# Edits to a minibinder against a Pseudovibrio DUF2293 protein

The target was a DUF2293 domain-containing protein from Pseudovibrio.

Target sequence: MATKRQRDMATALATLLPHVPYADAQDIKEMANAHHLRHLPPAISLKLCALTHVRHNYTDYDTLMDEGMDRDAARYCVLPEMLDVLDQWGMLITEDELMTDKGQEPLAPNKSC

Starting binder sequence: MSSRAEKEEMIERLARRLRRLRKSMAKIAELMEIAEAEGESRESLEKLRRIFESRIERYYELLEELMEVIEELQ

Every structure and every change in binding was predicted, and none was measured.

## S to R at position 24

With S changed to R at binder position 24, the predicted verdict was impaired binding. S24, on the first helix, had rested against target E81, whereas the mutant could not be placed reliably. A nearby acidic residue was apparently not enough to make arginine suitable here.

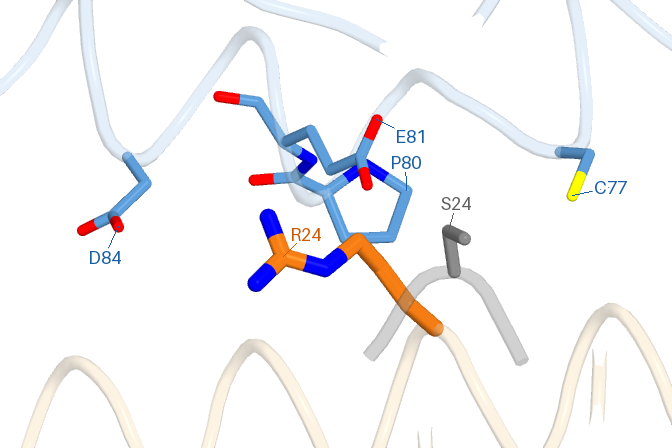
S to R at position 24 is shown with target C77, P80, E81 and D84, with the old side chain gray, the new one orange and target residues blue. In every panel, a dashed line is a polar contact in that particular model; the text counts only contacts that most of the models share.

## E to K at position 30, S to A at position 54

For E to K at position 30 with S to A at position 54, the predicted outcome was a loss of affinity. Binder E30 had hydrogen-bonded to target Y76, and S54, on the binder's second helix, to target E67. No dependable complex emerged, and disruption of either bond could have contributed.

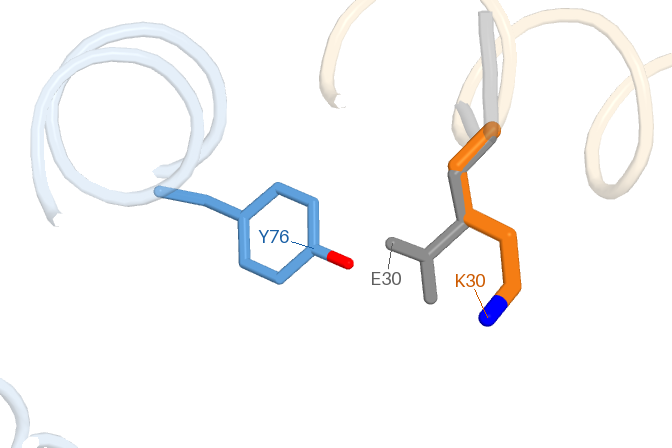
E to K at position 30 is shown with target Y76.

## R to F at position 20, S to Q at position 54

Changing R to F at position 20 and S to Q at position 54 hurt predicted binding. In the first helix, R20 had touched target E81 and V85 and formed a salt bridge with D84. Phenylalanine cannot form that bridge, and glutamine may have been too long to reproduce the serine's bond to target E67. The mutant's placement was too uncertain to check either idea.

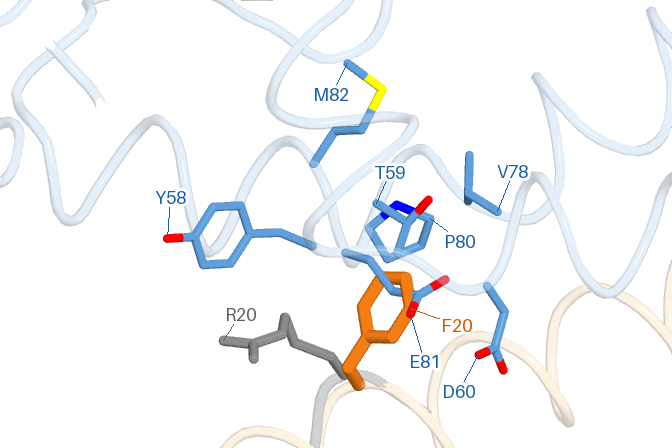
R to F at position 20 is laid onto the earlier pose, near target D60, P80 and E81.

## I to V at position 51

The computed call for I to V at position 51 was that binding went down. I51, on the second helix, had lain against target M69, and the mutant found no convincing binding mode. Valine is one carbon smaller, which suggested that this hydrophobic contact needed the reach of isoleucine.

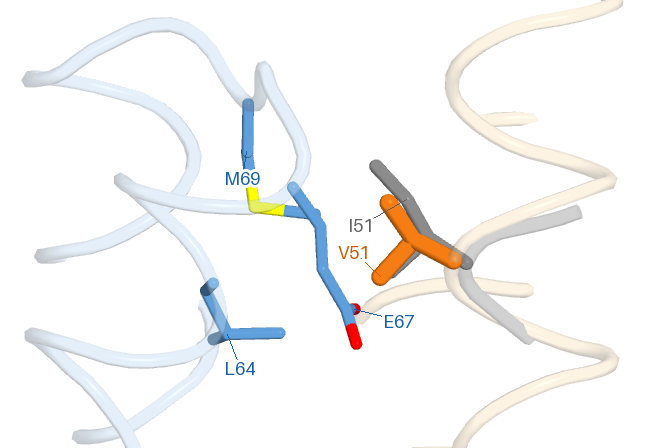
I to V at position 51 is shown with target L64, E67 and M69.

## R to Y at position 16, S to F at position 24, K to V at position 27

R to Y at position 16, S to F at position 24 and K to V at position 27 were together modelled as a probable impairment. Along the first helix, R16 had grazed target Q88 and S24 had met target E81. Binder K27 had stretched across target Y76, C77 and P80 and paired with E95. Valine offers neither that length nor that charge, but with three edits and no reliable structure, the cause remained open.

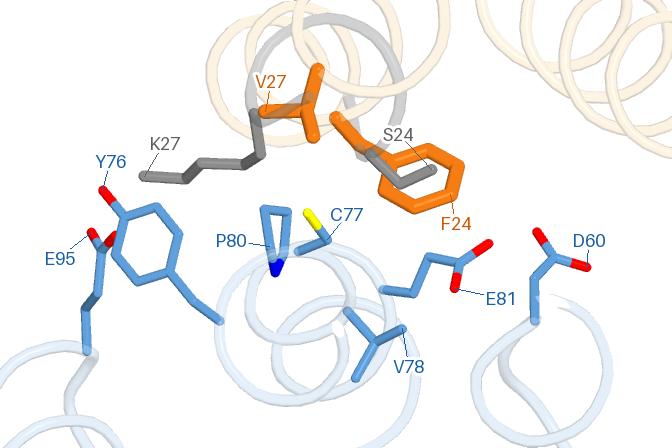
S to F at position 24 and K to V at position 27 are shown with target Y76, C77, P80, E81 and E95.

## S to D at position 24, E to A at position 30

Relative to the working design, still the starting sequence, S to D at position 24 with E to A at position 30 was predicted to disfavor complex formation. The mutant had no clear placement. Aspartate may have been repelled by target E81, and alanine could not keep the hydrogen bond to target Y76.

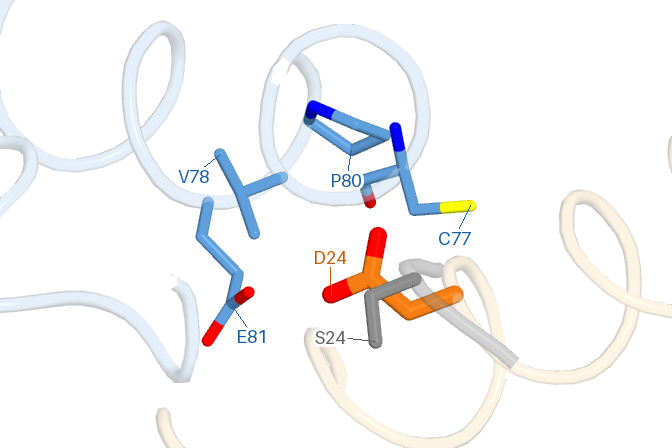
S to D at position 24 is laid onto the earlier pose, near target C77, V78, P80 and E81.

## S to M at position 24

With S changed to M at position 24, the predicted verdict was a large improvement. Where serine had touched target E81, methionine reached D60 and C77, probably because its flexible, uncharged chain filled space that serine left empty. Binder R58 also gained a salt bridge to target D60. Binder R19 lost its bridge to target D84, and binder I28 and L31 lost contact with target M69 and C77, respectively. This mutant became the working design.

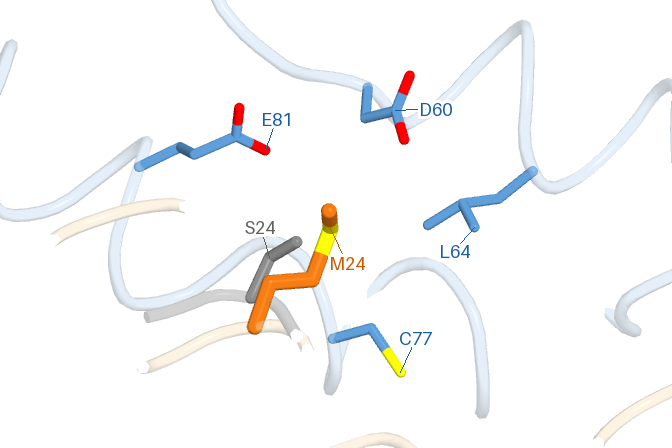
S to M at position 24 is shown with target D60, L64, C77 and E81.

## R to A at position 20, K to R at position 27

For R to A at position 20 with K to R at position 27, the predicted outcome was a gain of affinity. Binder A20 stayed against target E81 but gave up the bridge to D84. Binder R27 kept the lysine's contacts and added a hydrogen bond to the backbone of target Y76, consistent with arginine's extra donor groups. Among other shifts, binder R16 gained a hydrogen bond to target Q88, while binder R55 lost its bridge to target E67. Both edits were carried forward, their separate effects unknown.

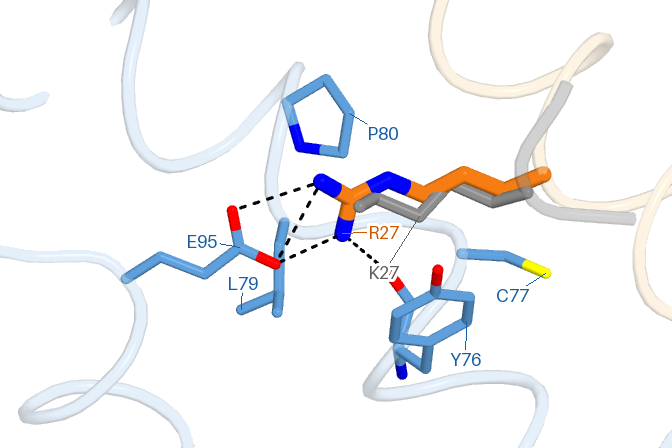
K to R at position 27 is shown with target Y76, C77, P80 and E95.

## K to R at position 47, R to A at position 55

Changing K to R at position 47 and R to A at position 55 severely hurt predicted binding. On the second helix, K47 had touched target G68, while R55 had contacted target L64 and bridged to D60. No trustworthy complex was obtained, so a bulkier group at position 47 could not be distinguished from the missing bridge as the cause.

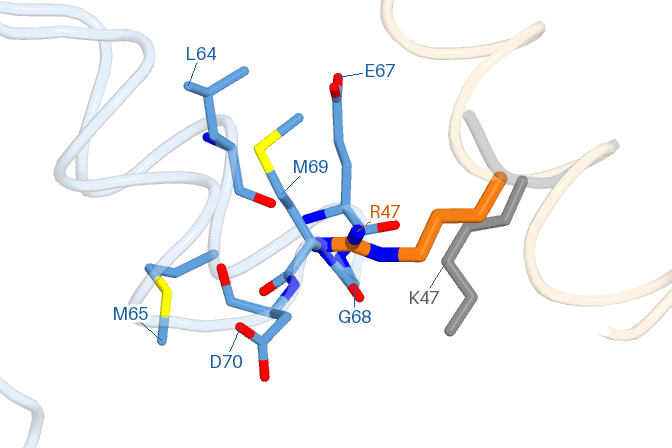
K to R at position 47 is laid onto the earlier pose, near target E67, G68 and M69.

## E to K at position 30, I to K at position 51

The computed call for E to K at position 30 with I to K at position 51 was that binding went down. The binder adopted a different pose. Its K30 made no lasting contact in place of the bond to target Y76, and its K51 met target E81 instead of E67 and M69. Putting a charge at a hydrophobic contact may have encouraged the move.

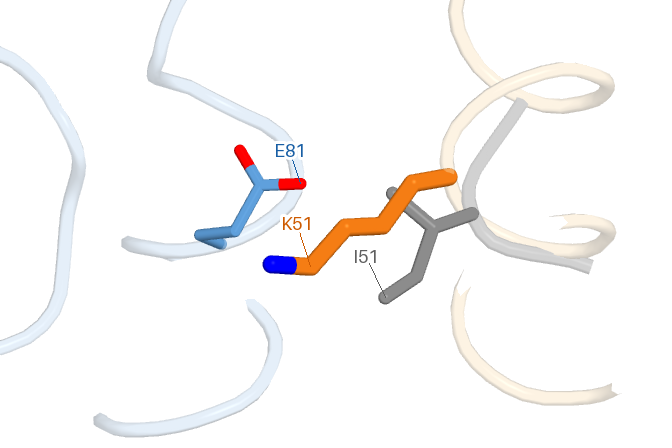
I to K at position 51 is shown with target E81, with the old binder laid onto the new pose.

## M to R at position 24, R to L at position 27, K to L at position 47

M to R at position 24, R to L at position 27 and K to L at position 47 were modelled as a probable large impairment. The binder could not be positioned with confidence. The edits removed the methionine lying against target D60 and C77, the arginine bonded to Y76 and E95, and the lysine beside G68, any of which could have mattered.

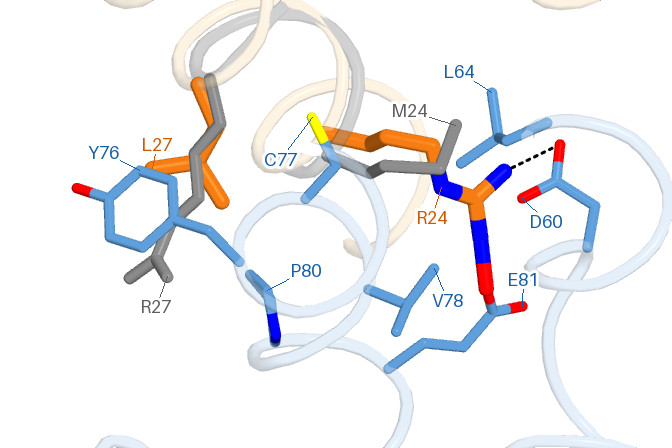
M to R at position 24 and R to L at position 27 are shown with target D60, Y76, C77 and P80.

## L to Y at position 31, L to V at position 48, I to K at position 51

Relative to the working design, L to Y at position 31, L to V at position 48 and I to K at position 51 were predicted to strongly disfavor complex formation. In the first helix, Y31 kept target A73 but exchanged C77 for M69. Binder V48, like the leucine, only brushed the target. Binder K51 left target E67 and M69 for T63 and a salt bridge with D60. The pose shifted, separating binder R16 from target Q88 and binder A20 from target E81, and the new bridge evidently did not compensate.

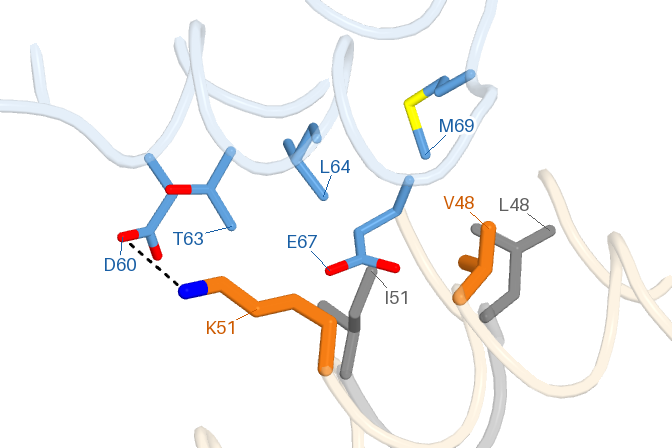
I to K at position 51 and L to V at position 48 are shown with target D60, T63, E67 and M69, with the old binder laid onto the new pose.

## K to L at position 23

With K changed to L at position 23, the predicted verdict was a large impairment. K23, on the first helix, had leaned on target P80, and the mutant had no reliable pose. That contact alone did not explain so large an effect.

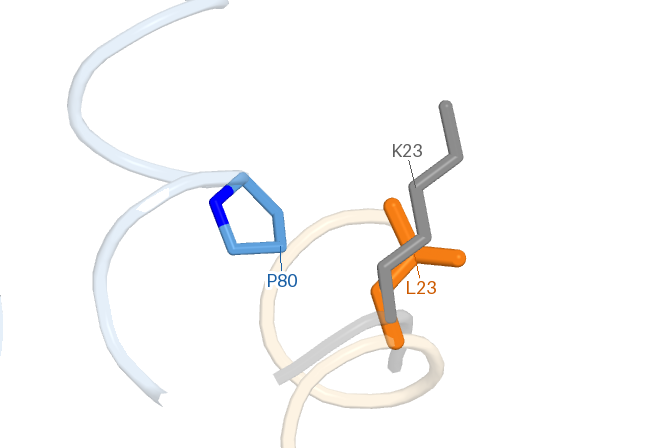
K to L at position 23 is laid onto the earlier pose, beside target P80.

## R to N at position 16, M to S at position 24

For R to N at position 16 with M to S at position 24, the predicted outcome was a loss of affinity. Binder N16 lost the hydrogen bond to target Q88 and only skimmed D84. Binder S24 hydrogen-bonded to the backbone of target C77 but lacked the methionine's packing against D60 and C77. Both shorter side chains may have covered too little of the target.

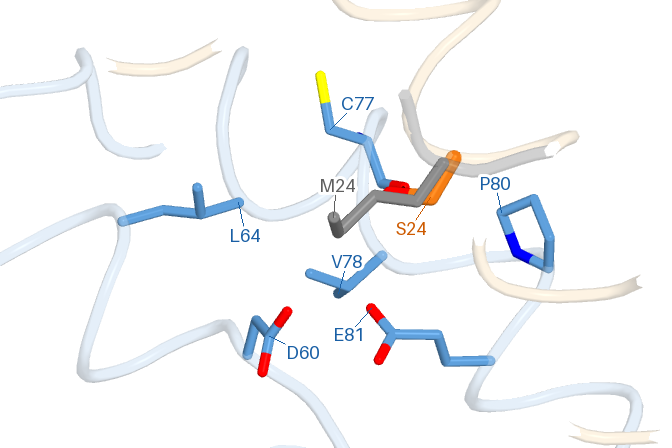
M to S at position 24 is shown with target D60, C77 and E81.

## L to K at position 21, E to Q at position 30, M to A at position 32

Changing L to K at position 21, E to Q at position 30 and M to A at position 32 helped predicted binding. In the first helix, L21 had scarcely reached target D60 and E81, whereas lysine formed salt bridges with both. Binder Q30 kept the hydrogen bond to target Y76, and position 32 made no consistent contact before or after. Elsewhere, target E67 regained its bridge to binder R55 but lost its bond to binder S54. The lysine's bridges were the likeliest explanation, although that edit was not tested alone. All three edits entered the working design.

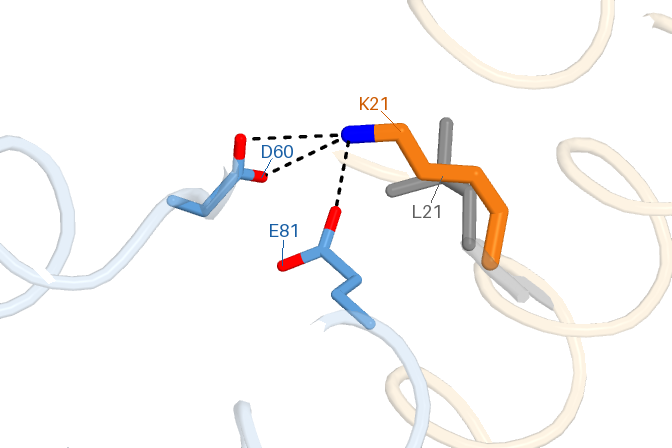
L to K at position 21 is shown with target D60 and E81.

## I to K at position 51, R to Y at position 55

The computed call for I to K at position 51 with R to Y at position 55 was that binding fell sharply. Binder I51 had sat against target E67 and M69, and binder R55 had bridged to target D60 and E67. The mutant yielded no credible arrangement. Lysine at position 51 again accompanied a setback, though never as the sole edit.

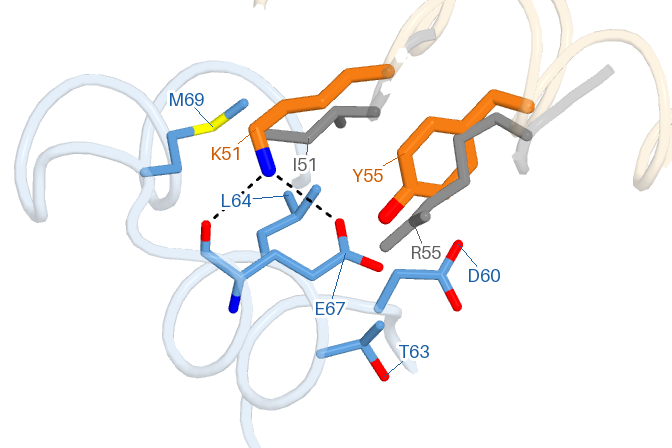
R to Y at position 55 and I to K at position 51 are shown with target D60, L64, E67 and M69.

## R to H at positions 16 and 17

R to H at both positions 16 and 17 was modelled as a probable impairment. Binder R16 had formed a salt bridge with target D84 and touched Q88, whereas histidine there only grazed D84. Binder H17 hydrogen-bonded to both target residues, where arginine had hardly reached D84. Histidine is mostly neutral, so these bonds may have been a poor substitute for a charge pair.

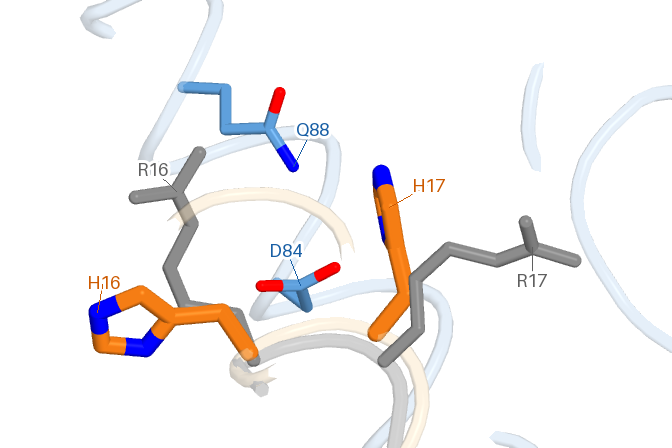
R to H at positions 16 and 17 is shown with target D84 and Q88.

## R to Y at position 27, I to V at position 51

Relative to the working design, R to Y at position 27 with I to V at position 51 was predicted to strongly disfavor complex formation. Binder Y27 still covered target Y76, C77 and P80, but the backbone bond disappeared and the salt bridge to E95 became a hydrogen bond. Binder V51 kept target E67 but lost M69, supporting the earlier inference that valine was too short. Either edit or both could have accounted for the decline.

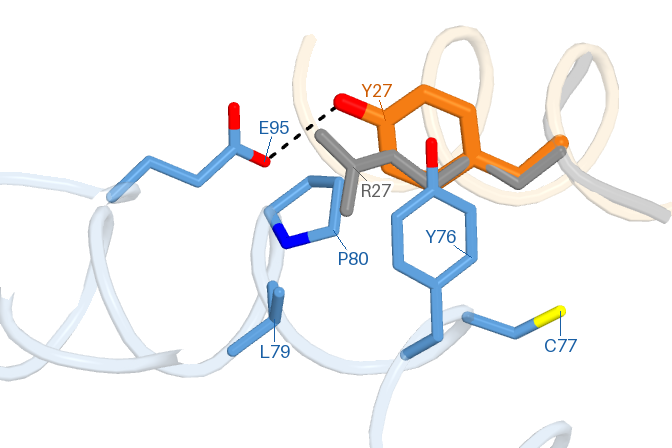
R to Y at position 27 is shown with target Y76, C77, P80 and E95.

## L to F at position 31, R to A at position 55

With L changed to F at position 31 and R to A at position 55, the predicted verdict was improved binding. Binder L31 had touched only target A73, while phenylalanine spanned A73, Y76 and C77. Binder A55 lost the arginine's contacts, including its bridges to target D60 and E67. Binder I28 and S54 regained target M69 and E67, respectively, and binder Q30 lost its bond to target Y76. Broader nonpolar packing plausibly outweighed the losses, though the edits were not separated. Both were kept.

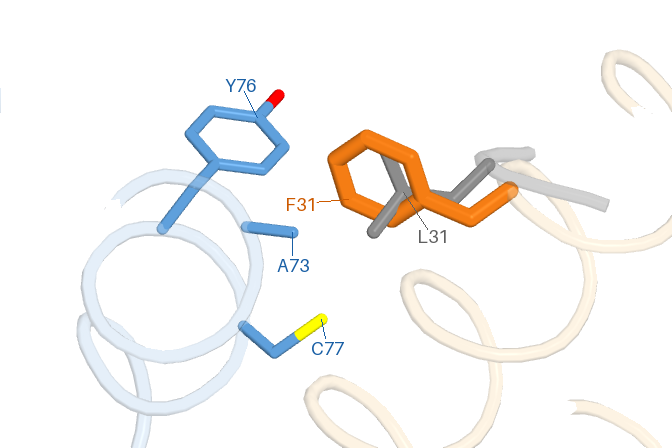
L to F at position 31 is shown with target A73, Y76 and C77.

## The final design

This last mutant was the best overall, with a confidently modelled interface and far better predicted binding than the start. It carried A20, K21, M24, R27, Q30, F31, A32 and A55 as new residues.

Final binder sequence: MSSRAEKEEMIERLARRLRAKRKMMARIAQFAEIAEAEGESRESLEKLRRIFESAIERYYELLEELMEVIEELQ

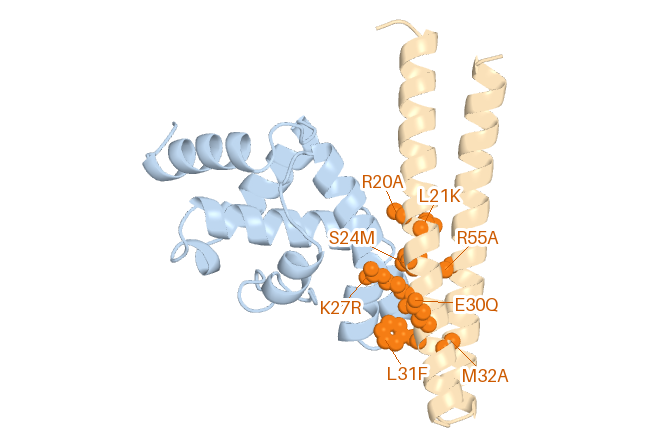
The final complex is shown with the target pale blue, the binder pale orange and the side chains that differ from the start as orange spheres.

## What the predictions favored

The predictions favored a nonpolar center flanked by positive charges facing the target's acidic residues. On the binder's first helix, position 24 suited methionine, which finally lay against target D60, C77, V78 and E81 and gave the only gain traced to a single edit. Binder I28 covered target M69 and C77, and phenylalanine at position 31 covered target A73, Y76 and C77. On the second helix, position 51 favored isoleucine against target M69.

Around this center, long basic side chains formed the salt bridges: binder R16 to target D84 and D87, K21 to target D60 and E81, R27 to target E95, and R58 to target D60 and E67. Binder K23 rested on target P80, while binder K47 and S54 hydrogen-bonded to the target's G68 backbone and E67, respectively. Not every salt bridge was needed, since alanine was tolerated at positions 20 and 55 alongside R27 and F31, respectively.

The clearest edits to avoid, each unfavorable alone, were leucine at position 23, arginine at position 24 and valine at position 51. Combined edits also argued, less directly, against lysine at position 51, uncharged residues at positions 16 and 27, and aspartate or phenylalanine at position 24.